# Side-chain swaps in a minibinder against 8-oxo-dGTP diphosphatase

Target, 8-oxo-dGTP diphosphatase from Pseudomonadota: MSDVSPAPALVSAPASAPVSAPASAPAPAAPWPEDRIPVDVAVGVLVRRTPDGQEGEFLLTSRPEGKVYAGYWEYPGGKLEQGETVEQALRRELQEELGITIGPAHPWKVEMMDYPHARVRLHFCKVFDWEGEFEMREQQAMAWQTLPVQVQPVLPGTIPVLRWFAEERGHTGPTHVG

Starting minibinder: SQIERDKKAVIEKIKEKVRAEGLEEHVPDMDKLRDLPLEVIQSLLALVQGMGAEEVRDYLMNFLVISDKLGLIKN

Predicted complex (target, then binder):
């Protein structure tokens, strides 16, 4: 998931030529401290390899019935529990959600997002190896995809990941339909 | 309760922003904002009032998804 938040700003946003305006207008400044300790979230980007060893399809899952935005497509994952590494959290989350035991989690991208209730650090990890049979334990759907992604609708937070894949793979068309 | 009425009022203002941007059909599940503290919903309103259409849609949807992943949304 990507964050469209601007760079952090204090009560007034300093610039190279600022007008020092009082904070009486709708403020662009965040209502929270800039140095909040982030909550860590792990995101699993499962990738199949082609027979020649190149990266191929990646796995998207739909959000289960009963959850916000049920039916929207995303990458699976969840919040780190106290004391977990990113890999430990991802292994636990993907076992719970998909029924598989992953091999190594390969750090790929880290994104910071700021919200009124939390600063969030998203850890996107590629996973190439896993054991077990896929079982949709939260009654979601799964789909192996490549660019352009055909499942719809995709969550906004999914789109930056698709753009990262497009950049890596030299893809210049749409990243997804709809 | 007064807190429930206040939340409803703030959520309606967020919905009005979404509607003004032509995004009503693209931002479902906004009533689930009621599961968050009033202070958070008020801060959310203040932030989104300064955003353009695509930014509002994406921010609100990401906000609700992350709130759910953090365990703040009731099923």

All structures and changes in binding were predicted, not measured.

## D68->F and I73->T

At first pass, D68->F with I73->T seemed to hurt predicted binding badly. In binder helix 4, D68 had formed a salt bridge with target R63, whereas F68 merely lay against target K67 and V68. Loop residue 73 lost its faint touch on target V68, and the binder shifted. The lost charge pair was a plausible cause, and the starting design remained the current lead.

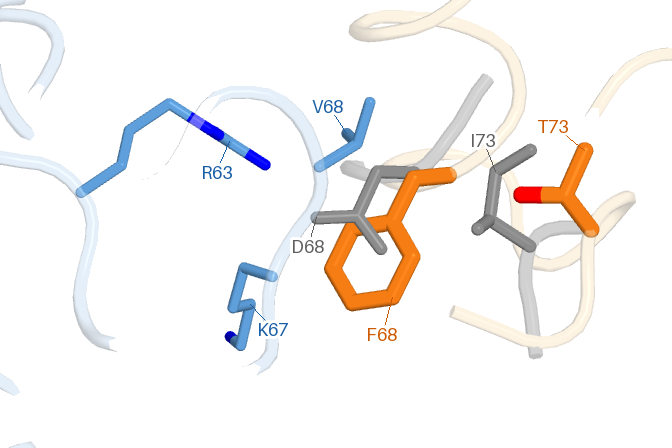
D68->F and I73->T, with old side chains gray, new ones orange, and target R63, K67 and V68 blue. The close-ups each come from a single predicted structure, whose polar contacts are dashed; the discussion ignores those that don't recur across predictions.

## P28->V and D58->L

The modelled interface with P28->V and D58->L was about as good as the current lead's. In helix 2, position 28 lost its backbone hydrogen bond to target Y69, but binder V27 gained one, perhaps compensating. L58 in helix 4 met target P156 as aspartate had. Neither swap was kept.

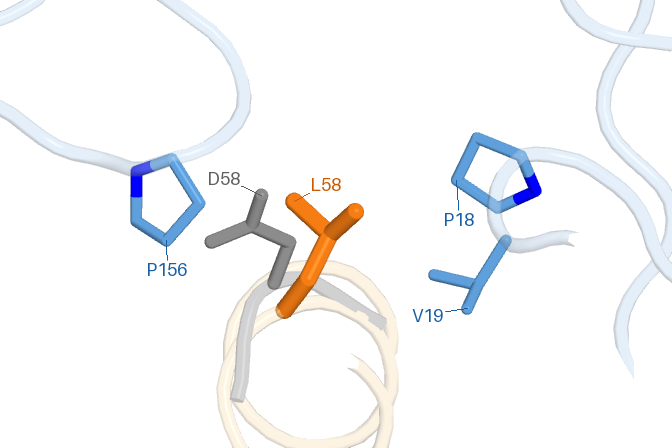
D58->L with target P18, V19 and P156.

## F63->L and K69->E

The binder bearing F63->L and K69->E, both in helix 4, was predicted to stick about as well as the current lead, which stayed. L63 kept target Y115 and H117 but lost P116. E69 gave up a salt bridge to target E74, bonded to the target K79 backbone, and traded one like-charged target neighbour, R63, for another, E93. These effects may have cancelled.

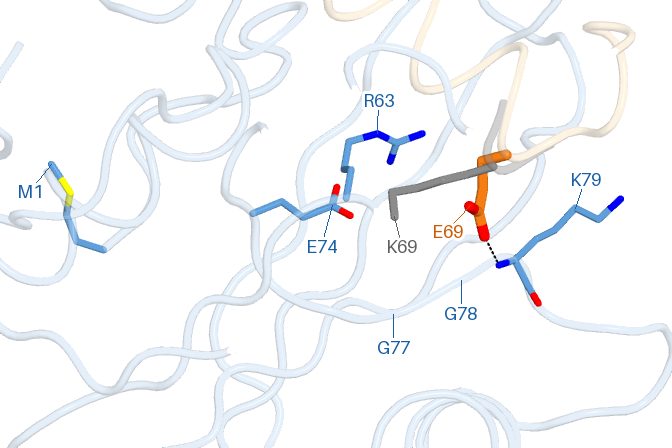
K69->E with target R63, E74, G78 and K79.

## E55->F and L70->Y

With E55->F and L70->Y in helix 4, computed binding fell sharply, and both were dropped. Position 55 made no lasting contact either way. L70 had rested on target V39 and K79, while the larger tyrosine met V41 and G78 and the binder moved, suggesting a poor fit for the ring.

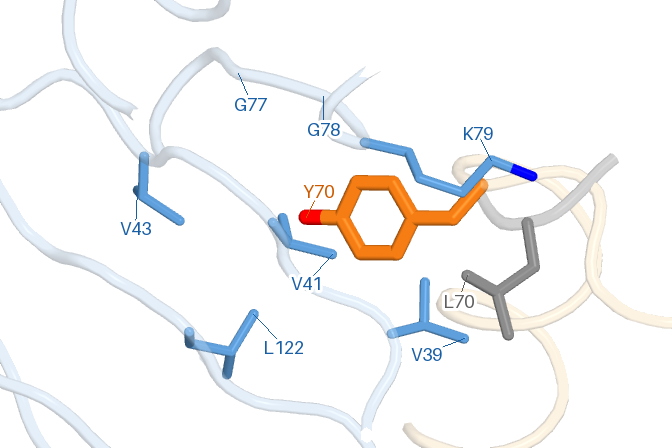
L70->Y with target V39, V41, G78 and K79.

## K32->P and L47->F

I judged K32->P with L47->F neutral for predicted binding, and the current lead stood. P32 in helix 2 still touched target V68, and F47 in helix 3 reached target P18 and A30 as well as W32. Binder P28 and D29 lost their hydrogen bonds to target Y69, possibly offsetting the extra packing.

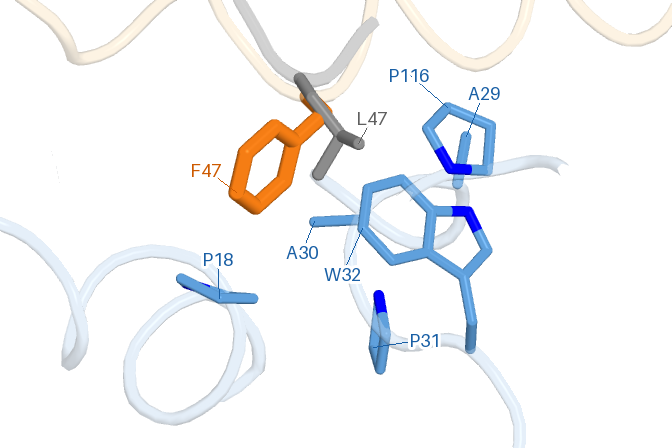
L47->F with target P18, A30 and W32.

## P28->Y and D58->P

On a quick look, P28->Y with D58->P seemed binding-neutral in the model, and neither was retained. Y28 lost hold of target Y69, while binder D29 switched its hydrogen bond from that tyrosine's backbone to its side chain. P58 still met target P156, a contact that appeared to tolerate varied side chains.

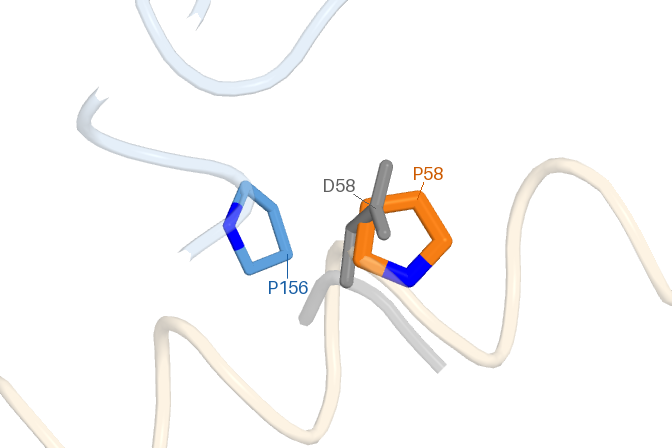
D58->P with target P156.

## M61->L and L70->Y

The predicted interface with M61->L and L70->Y was far worse than the current lead's, so the mutant was discarded. In helix 4, the shorter L61 kept target Y69 and P156 but lost Y72. Y70 again left target V39 for V41 and G78, and the binder again shifted. The repeat cast suspicion on the tyrosine without isolating it.

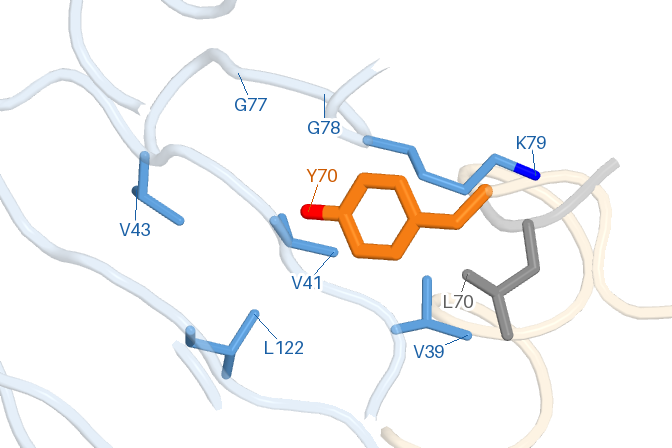
L70->Y with target V39, V41, G78 and K79.

## S67->K and L70->E

The binder bearing S67->K and L70->E was expected to stick far worse than the current lead and was set aside. In helix 4, K67 leaned on target H117 without serine's hydrogen bond. E70 bonded to that histidine instead, leaving target V39 and K79 as the binder repositioned. A carboxylate probably could not replace leucine's nonpolar packing.

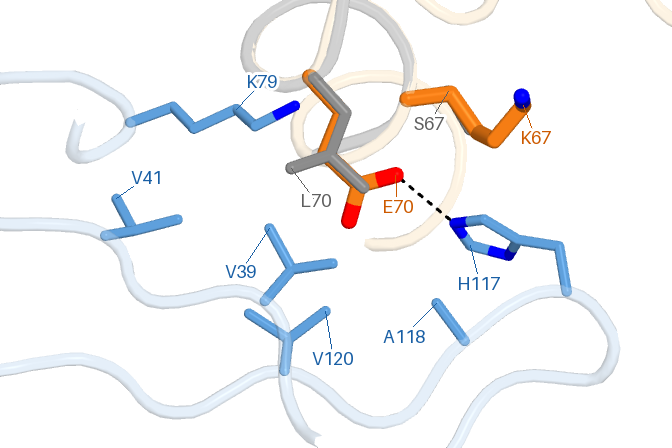
S67->K and L70->E with target V39, K79 and H117.

## E55->D and L70->D

With E55->D and L70->D in place, predicted binding fell, leaving the current lead unchanged. Position 55 still had no stable contact. D70 gained a salt bridge to target K79 and a hydrogen bond to H117 but lost V39. Polar groups pay to shed water, so the new bonds may have been worth less than the lost packing.

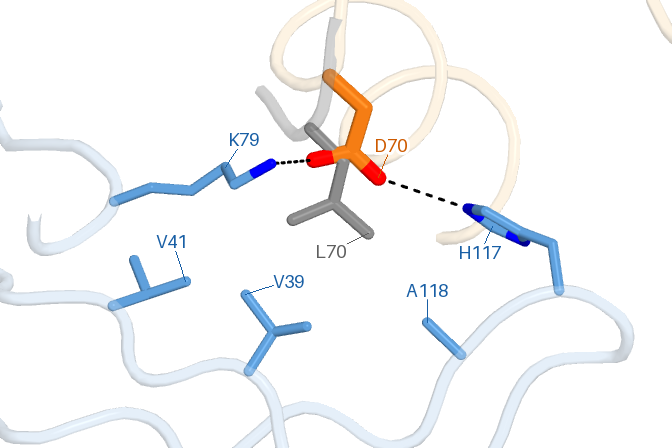
L70->D with target V39, K79 and H117.

## L36->F and S67->G

I counted L36->F with S67->G a winner for predicted binding, and this mutant became the current lead. Loop residue L36 had only grazed target H117, whereas F36 packed against it. G67 hydrogen-bonded to the same histidine through its backbone. Binder H26 also took over from P28 at target Y69. A larger ring and a smaller helix residue may together have cradled the histidine better.

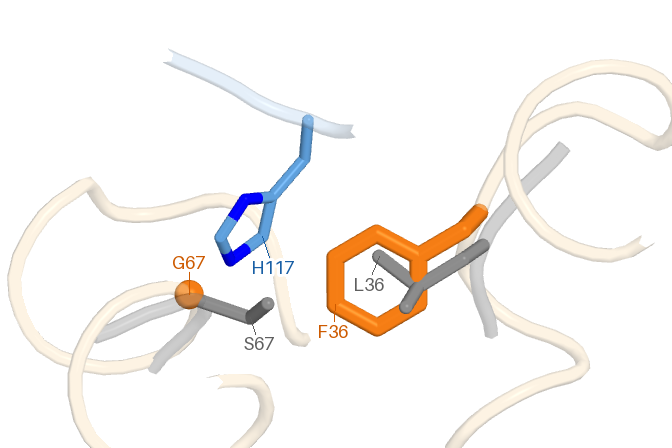
L36->F and S67->G with target H117.

## F36->A and S43->T

At first glance, F36->A with S43->T seemed to hurt computed binding, and neither was kept. A36 fell short of target H117, while T43 in helix 3 preserved serine's contacts with target P31 and P116. Losing the ring was therefore the likelier cause.

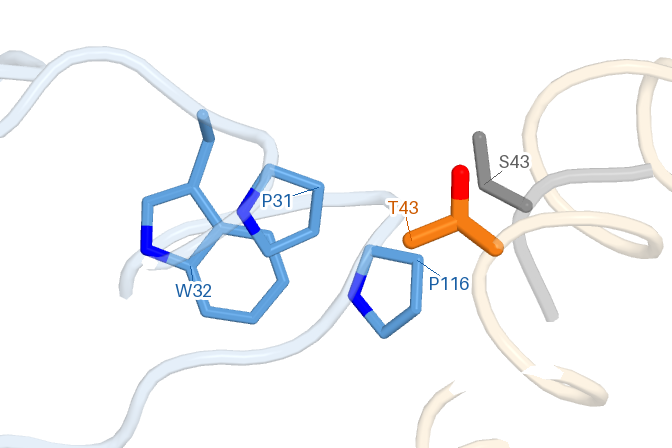
S43->T with target P31, W32 and P116.

## H26->M and F36->A

The modelled interface with H26->M and F36->A was far worse than that of the current lead, which stayed. A36 again missed target H117. In helix 2, H26 had both packed against and hydrogen-bonded to target Y69, but M26 offered only a backbone bond. Weakening two separate patches may explain the size of the drop.

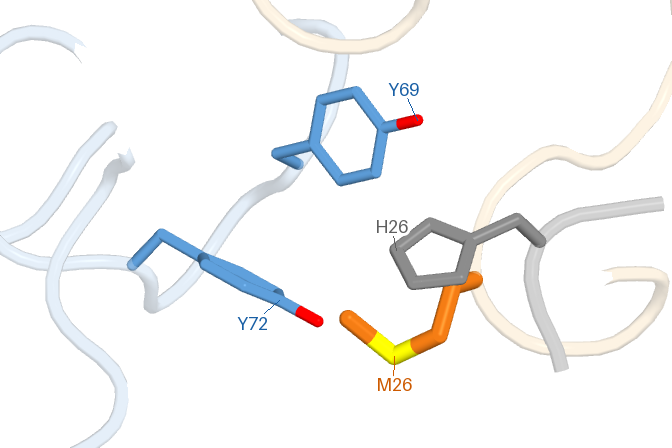
H26->M with target Y69 and Y72.

## D29->E and Y59->H

The binder bearing D29->E and Y59->H was predicted to stick better and became the current lead, retaining F36 and G67. In helix 2, E29 kept target Y69, bonded to its backbone and also touched V68. In helix 4, H59 kept target Y115 but lost P116 and a bond to the D114 backbone. Glutamate's longer reach offered the readier explanation, though neither swap was tested alone.

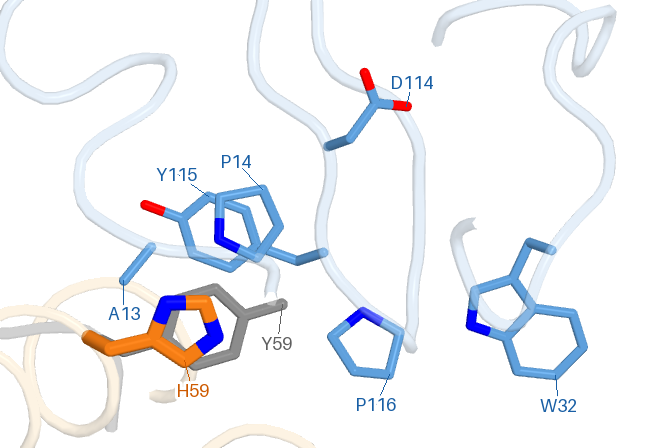
Y59->H with target D114, Y115 and P116.

## E55->H and N62->W

With E55->H and N62->W in place, modelled binding fell, and both were dropped. H55 found no steady partner. In helix 4, W62 lay against target Y115 and G157 but lacked asparagine's hydrogen bond to Y115, and binder L44 lost target P116. The added bulk apparently did not repay those losses.

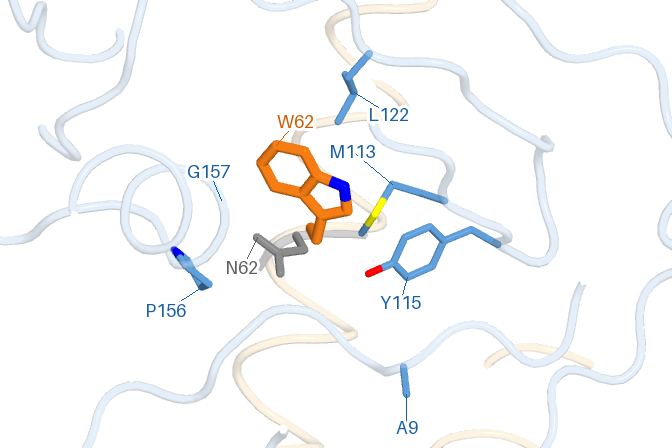
N62->W with target Y115 and G157.

## L47->Y and M51->Y

I rated L47->Y with M51->Y neutral for predicted binding, so the current lead held. Y47 exchanged target P116 for W32 and Y115, seemingly an even trade. Loop residue 51 made no lasting contact before or after.

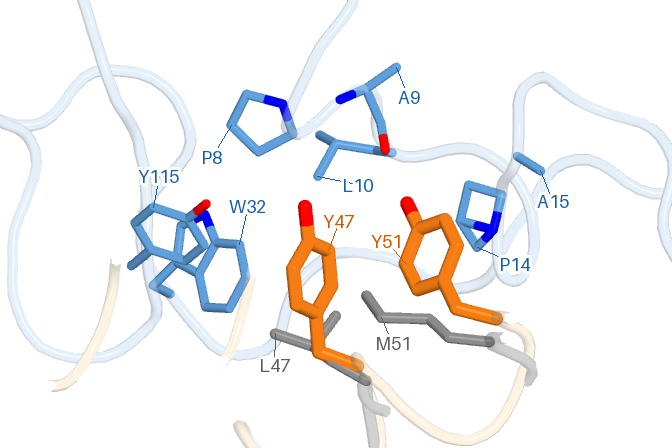
L47->Y and M51->Y with target W32 and Y115.

## F63->L and I66->Y

On a quick pass, F63->L with I66->Y seemed to hurt predicted binding, and neither was adopted. L63 kept its packing partners but lost a backbone bond to target H117. In helix 4, Y66 held target Y115 and traded H117 for L122, while binder L44 and L47 came off target P116. F63->L had earlier appeared in a neutral mutant, so the bulky tyrosine was the stronger suspect, although the background differed.

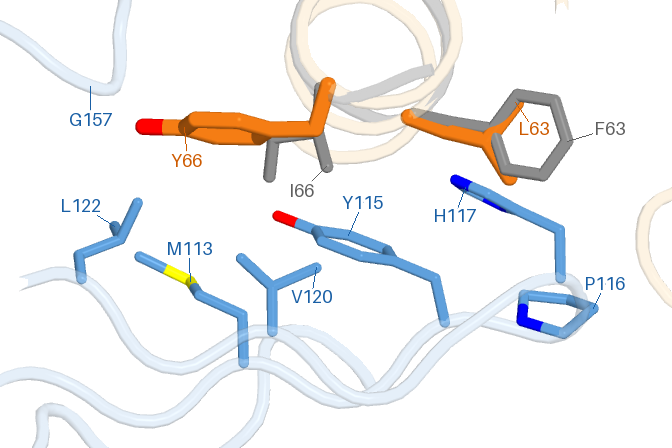
F63->L and I66->Y with target Y115, P116, H117 and L122.

## What the predictions favored

The best design carried D29->E, L36->F, Y59->H and S67->G. It was predicted to bind better than the start, with a confidently modelled interface.

Final sequence: SQIERDKKAVIEKIKEKVRAEGLEEHVPEMDKLRDFPLEVIQSLLALVQGMGAEEVRDHLMNFLVIGDKLGLIKN

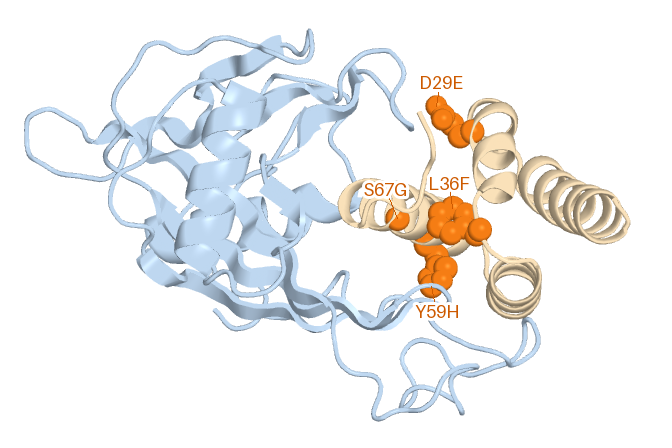
The final complex, with the target pale blue, the binder pale orange and side chains changed from the start as orange spheres.

Binder helix 4 carried most of the interface. Around target Y115, P116 and H117, the predictions favored nonpolar F63 and I66, hydrogen-bonding N62, and tiny G67 paired with aromatic loop residue F36. At target V68 and Y69, they favored side chains that both packed and hydrogen-bonded, as binder H26 and E29 did. They also preferred an acid at binder 68, facing target R63, and leucine at binder 70, against target V39 and K79.

Binder positions 28, 32, 47 and 58 tolerated swaps without predicted gain, and 51 and 55 offered no steady contact. The choices to avoid were tyrosine or an acid at 70, phenylalanine at 68, alanine at 36, and large rings at 62 or 66. Because every mutant paired two swaps, each of these preferences remained an inference.